Changing a nanobody against a bacterial CBS-domain protein

The starting design is a nanobody that lays its CDR3 loop along a strand of a bacterial signal transduction protein with CBS domains, while also leaning on a nearby helix. All structures and outcomes here are computed predictions, not measurements.

Target: MFKSVLIKDYMATNLTTFTPGLEISQAIKYLNTHKISGAPVVDERGTLVGMLSEKDCLQVALQSTYYEDWVGGVVSEYMTEELETVPDTASIVDVAEKFLKSSFKRYPVLDEDGELVGQISRSDVLRALDELW

Starting binder, numbered sequentially: DVQLVESGGGLVQAGGSLRLSCAASGFIDDTLMEYWGRQAPGKGREWVSDISVSDGSIYYASSVKGRFTISRDNAKNTLYLQMNNLKPEDTALYYCVKLIRTKRNALSEVWGQGTQVTVSS

Predicted complex (target, then binder):
């Protein structure tokens, strides 16, 4: 039963993404304003090149506090480049198990053509499991 | 391609004033925020001021607060920076930036080439 429930039914779609050259301060402001825990980073060709998370943003904020500098720079300087993705055909259970084995709070979701089609978070998975009980 | 074109820079004595303008050469899709930044010789870039297109919220860097005023003319689609009581440390290349949402729903920035402001002591 649970293995037949796909993440594409629970993932966030219609994503806002960042570009690598976006100023980091604007990315942080956007995440805070919209209460988003992270966003994928895509290049000018639409290729997924990284993720910017709340953890990445906290490290940026701490650097500015410790050094009394507003942190300059762009998203690509602070993003996580070690990407783990999941296919849109993955089950909720498969992705839940993946979350248990990692420290990631979210995964980009790719279709069979490798295009970014969504993002699945731990919260999305918990919501799906709650609805199945 | 859309370009941002700054104007209004120049040489001014300390205590003087300048007004910078930034106009777009074409249509820009969904603009979210507009900024003025500056870069002094041999230094990193610094954010000077910004304005939100949606609600008009304004920010100033502490170094320019009370002396600089950001504004825009919606009819002319032009961004301004009024700079009063200029100091030698305000000497820099000033550039405008627009934060946009692309058709692919990605956040990106469009940059101007900049206009030089030089403040003599």
């Amino acid at each position: 039963m649970f293995k037949s429930v796909l993440i594409k039914d629970y993932m966030a779609t219609n994503l806002t993404t960042f570009t690598p050259g976006l100023e980091i301060s604007q990315a942080i402001k956007y995440l805070n304003t919209h209460k988003i825990s992270g966003a994928p980073v895509v290049d000018e060709r639409g290729t997924l090149v990284g993720m910017l998370s709340e953890k990445d943003c906290l490290q940026v904020a701490l650097q500015s506090t410790y050094y009394e500098d507003w942190v300059g720079g762009v998203v690509s300087e602070y993003m996580t480049e070690e990407l783990e993705t999941v296919p849109d055909t993955a089950s909720i259970v498969d992705v839940a198990e993946k979350f248990l084995k990692s420290s990631f709070k979210r995964y980009p979701v790719l279709d069979e053509d490798g295009e970014l089609v969504g993002q699945i978070s731990r919260s999305d998975v918990l919501r799906a499991l709650d609805e199945l009980w | 391609d859309v370009q941002l074109v700054e104007s209004g820079g120049g040489l001014v004595q300390a205590g003087g004033s300048l007004r910078l303008s930034c106009a777009a050469s074409g249509f820009i899709d969904d603009t979210l925020m507009e900024y003025w930044g500056r870069q002094a010789p041999g230094k990193g870039r610094e954010w000077v001021s910004d304005i939100s297109v949606s609600d008009g919220s304004i920010y100033y860097a502490s170094s320019v607060k009370g002396r600089f005023t950001i504004s825009r003319d919606n009819a002319k689609n032009t961004l301004y920076l009024q700079m009063n009581n200029l100091k030698p440390e305000d000497t820099a290349l000033y550039y405008c930036v627009k934060l946009i949402r692309t058709k692919r729903n990605a956040l990106s920035e469009v940059w101007g080439q900049g206009t030089q402001v030089t403040v003599s002591s």

Binder N105 and L107 pair backbone to backbone with target T17 and T19, and the leucine rests against target T16, F18 and Y30. Binder R101 hydrogen-bonds to target T16 and Y30, and binder Y35 to target Q26. Binder R45 and D50 form salt bridges with target E23 and K29, respectively. Each trial changes the best binder so far, the incumbent.

Would R101->V + A106->V make the binder better? Probably not; it looks worse. Valine cannot make arginine's hydrogen bonds to target T16 and Y30, a plausible cost, but the variant has no reliable placement to confirm this.

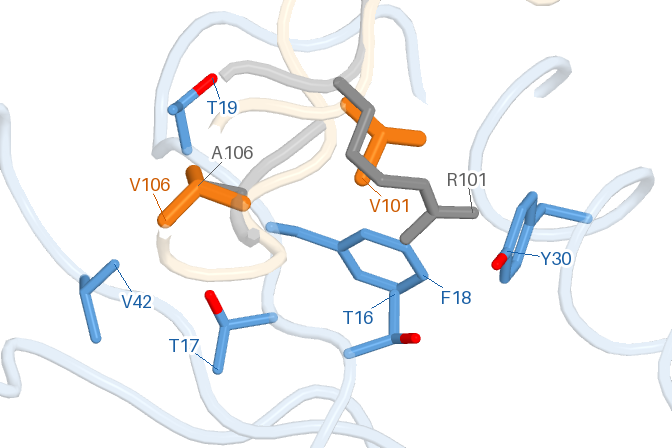
R101->V + A106->V near target T16, T17 and Y30, with old side chains gray, new ones orange and target residues blue. These views use one predicted model apiece and draw its polar contacts as dashes; only those that persist from model to model count as bonds in the text.

Is the A106->T + S108->T version a better binder than the incumbent? Yes, it is predicted to be, and both changes are kept. The old residues only graze the strand. Binder T106 now hydrogen-bonds to target T17 and lies against F18, while binder T108 bonds to and rests on target T19. Threonine probably fits because it favors extended backbones and offers both a hydroxyl and a methyl. Binder R104 also gains a salt bridge with target E115.

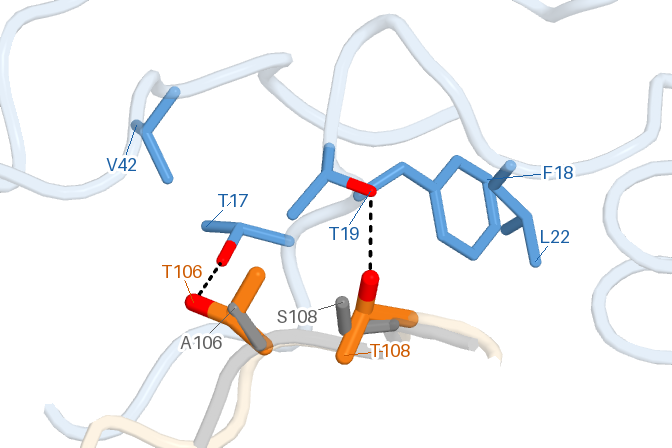
A106->T + S108->T beside target T17, F18 and T19.

What is the expected effect of R104->W + L107->F? Binding is expected to fall sharply. Tryptophan cannot keep the salt bridge to target E115, and phenylalanine may crowd target F18 and Y30. Without a dependable bound structure, both explanations remain inferences.

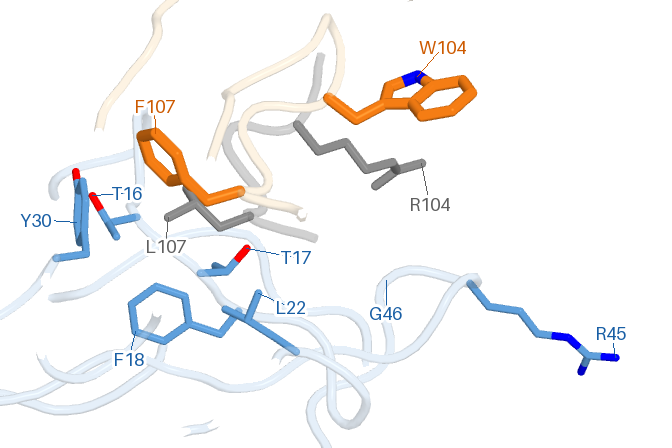
R104->W + L107->F with target F18, Y30, R45 and G46.

Would Y35->R + L107->F improve the binder? Probably not; it looks far worse and finds no convincing position on the target. A charge replaces the ring against target Q26, and the leucine again gives way to something bulkier. Either could be responsible.

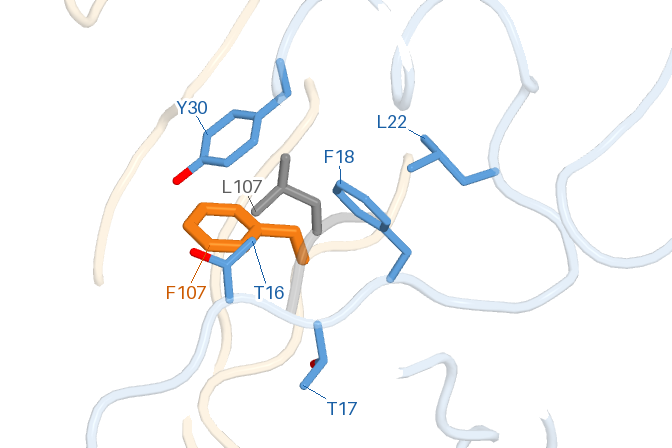
L107->F among target T16, F18, L22 and Y30.

Does the R104->K + L107->P version beat the incumbent? No, it is predicted to be a far poorer binder, with uncertain contacts. Lysine keeps the positive charge, so suspicion falls on proline, which lacks the backbone NH used in pairing with the target strand.

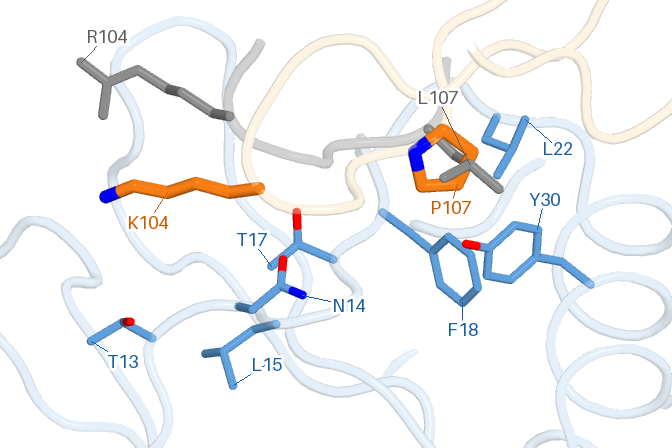
R104->K + L107->P near target L15, T17 and F18.

What should R104->G + L107->K do to binding? It is expected to diminish it greatly, and no trustworthy arrangement emerges. Glycine removes the partner of target E115, while lysine would bring a charge against target F18 and Y30, probably a poor substitute for a hydrophobic contact.

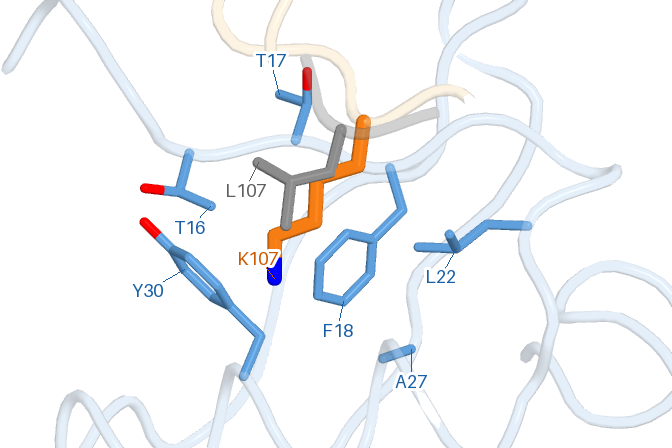
L107->K near target F18, A27 and Y30, with the variant laid onto the earlier design's pose.

Would D30->E + E109->D make the binder better? Probably, yes, and this becomes the incumbent. Binder E109 sits close to the like charge of target E23. The shorter aspartate seems to ease that repulsion, hydrogen-bonding to the E23 backbone while staying against target L22. Binder position 30 has no lasting contact either way, though its share is untested.

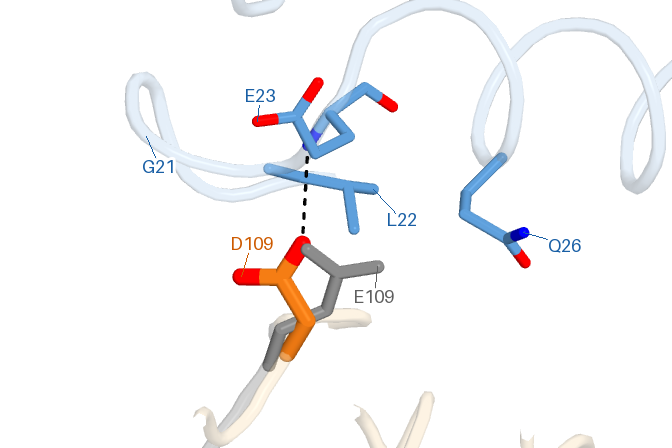
E109->D beside target L22, E23 and Q26.

Is the Y35->F + D50->Q version the better binder? No, it is predicted to be much poorer. Phenylalanine still meets target Q26 but loses W70, and the salt bridge to target K29 becomes a hydrogen bond. Both the hydroxyl and the negative charge may matter.

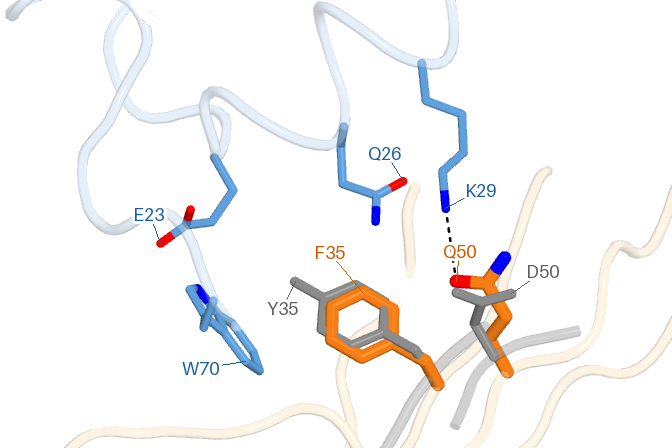
Y35->F + D50->Q with target Q26, K29 and W70.

How is Y35->F + N105->R expected to affect binding? The prediction is a large loss. Binder N105 holds target L15, T16 and T17, whereas the longer arginine bonds to target N14 instead, probably loosening the strand pairing. Phenylalanine again loses target W70, and the bonds from binder R45 and R101 to target E23 and Y30 disappear.

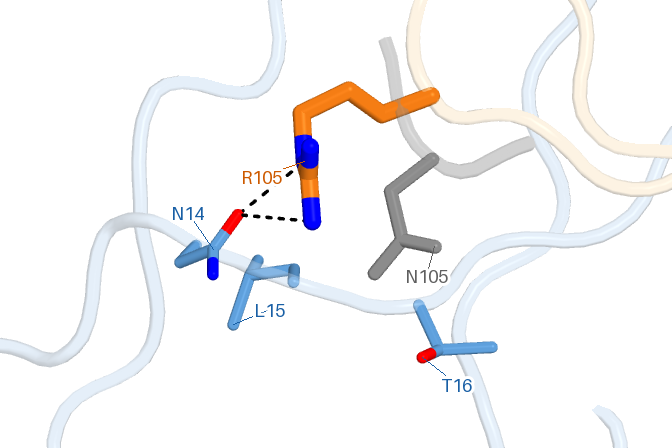
N105->R near target N14, L15 and T16.

Would R104->Y + L107->Y help? Probably not; it looks far worse, with no settled placement. Binder R104 only brushes the target in this incumbent, which points toward position 107, where a ring may be too large for the space by target F18 and Y30.

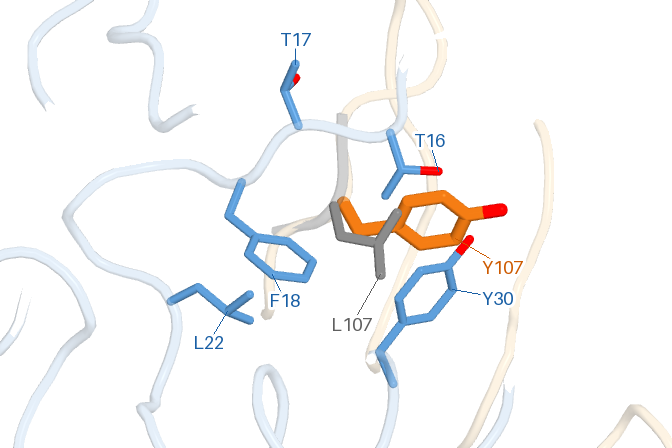
L107->Y among target T16, F18, L22 and Y30.

Does the T106->S + T108->S version bind better than the incumbent? No, it is predicted to be poorer. Both serines keep their hydrogen bonds, but binder position 106 loses target F18, and binder N105 loses some contact with target L15 and T16. The threonine methyls may help seat the loop.

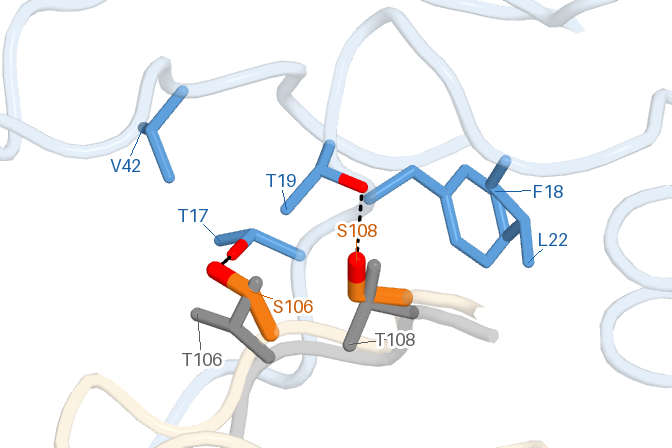
T106->S + T108->S beside target T17, F18 and T19.

What is the expected effect of M33->Y + T102->L? It is expected to enhance binding, and both changes carry forward. Tyrosine trades methionine's packing against target K29 for glancing contact with target Y30, T33 and H34, and leucine just reaches target T19. Binder L107 regains target T16, but these contacts do not clearly explain the gain.

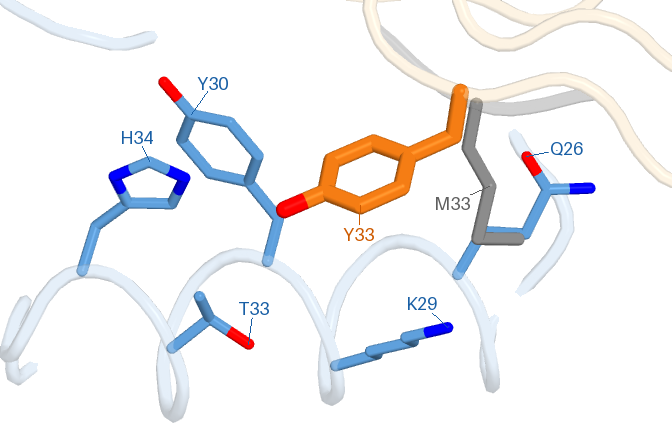
M33->Y near target K29, Y30, T33 and H34.

Would S52->I + R104->G make the binder better? Probably not; it looks far worse. Here binder R104 forms a salt bridge with target E115 and bonds to the backbone of target L116. Glycine loses both and may make the loop floppier. Binder position 52 stays off the target, though isoleucine could act indirectly.

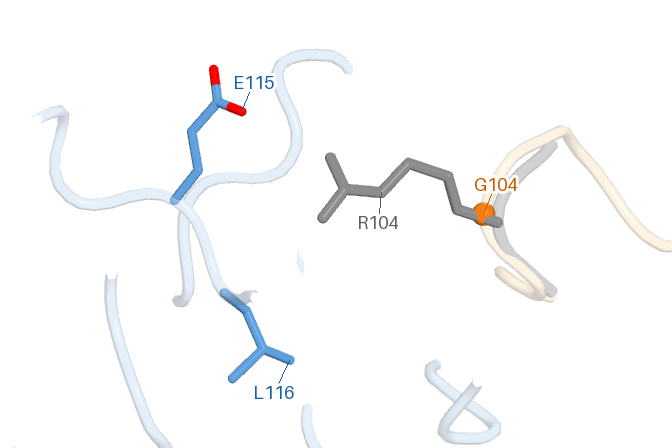
R104->G with target E115 and L116.

Is the I28->T + T108->A version a better binder? No, the two are predicted to be on par, so the incumbent stays. Alanine loses the hydrogen bond to target T19 but still rests against it, while the backbone of binder L107 gains a bond there. The hydroxyl at 108 therefore seems dispensable. Binder position 28 makes no regular contact.

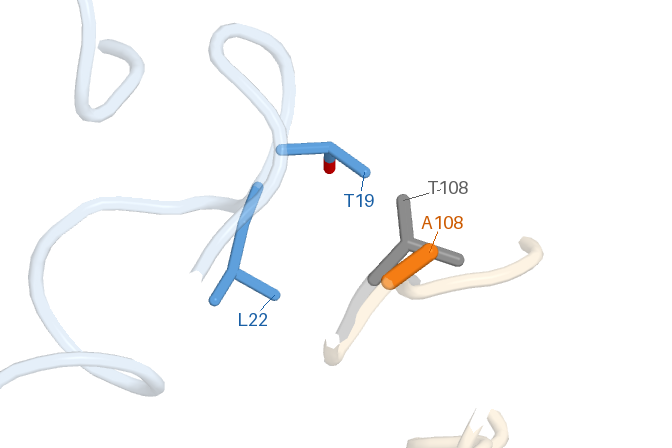
T108->A beside target T19 and L22.

What should Y33->S + D109->T do to binding? It is expected to weaken it. Threonine preserves aspartate's contacts, and serine only skims target Q26. The cost may lie elsewhere, since binder D50 and R104 lose their salt bridges to target K29 and E115.

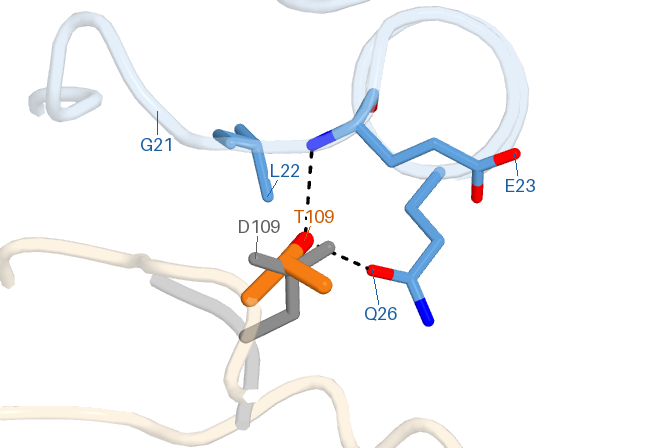
D109->T beside target L22, E23 and Q26.

Would T31->V + Y33->V improve the binder? Probably, yes, and both changes are kept. Binder V31 has no stable contact and V33 only grazes target Q26. However, binder L32 now lies against target Y30, and binder D50 adds a hydrogen bond to target Q26, so the valines may work by repositioning their neighbors.

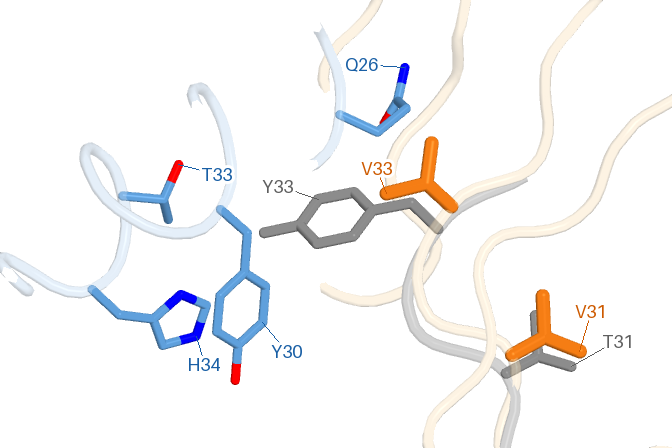
T31->V + Y33->V near target Q26, Y30, T33 and H34.

This last design is the best overall and is predicted to bind far better than the start. It carries D30->E + T31->V + M33->V + T102->L + A106->T + S108->T + E109->D.

Final binder: DVQLVESGGGLVQAGGSLRLSCAASGFIDEVLVEYWGRQAPGKGREWVSDISVSDGSIYYASSVKGRFTISRDNAKNTLYLQMNNLKPEDTALYYCVKLIRLKRNTLTDVWGQGTQVTVSS

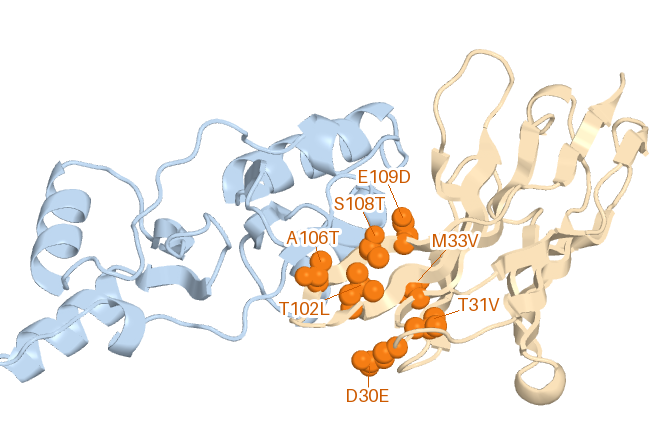
The final complex, with the target pale blue, the binder pale orange and side chains that differ from the start as orange spheres.

The predictions favor a CDR3 that pairs with the target strand from T17 to T19, using asparagine at binder position 105, threonine at 106 and leucine at 107 against target F18 and Y30. Threonine suits binder position 108, although alanine appears tolerated, and a short aspartate suits 109, beside target L22 and E23. Around this core, they favor binder Y35 against target Q26, binder D50 opposite target K29, and arginines at binder positions 101 and 104, within reach of target Y30 and, in some models, E115. Valines flanking binder L32 also fare well.

They disfavor aromatic, charged or proline residues at binder position 107, serines at both 106 and 108, and variants that give up binder Y35, D50, R101, R104 or N105. Because every trial pairs two changes, each preference for a single position remains an inference.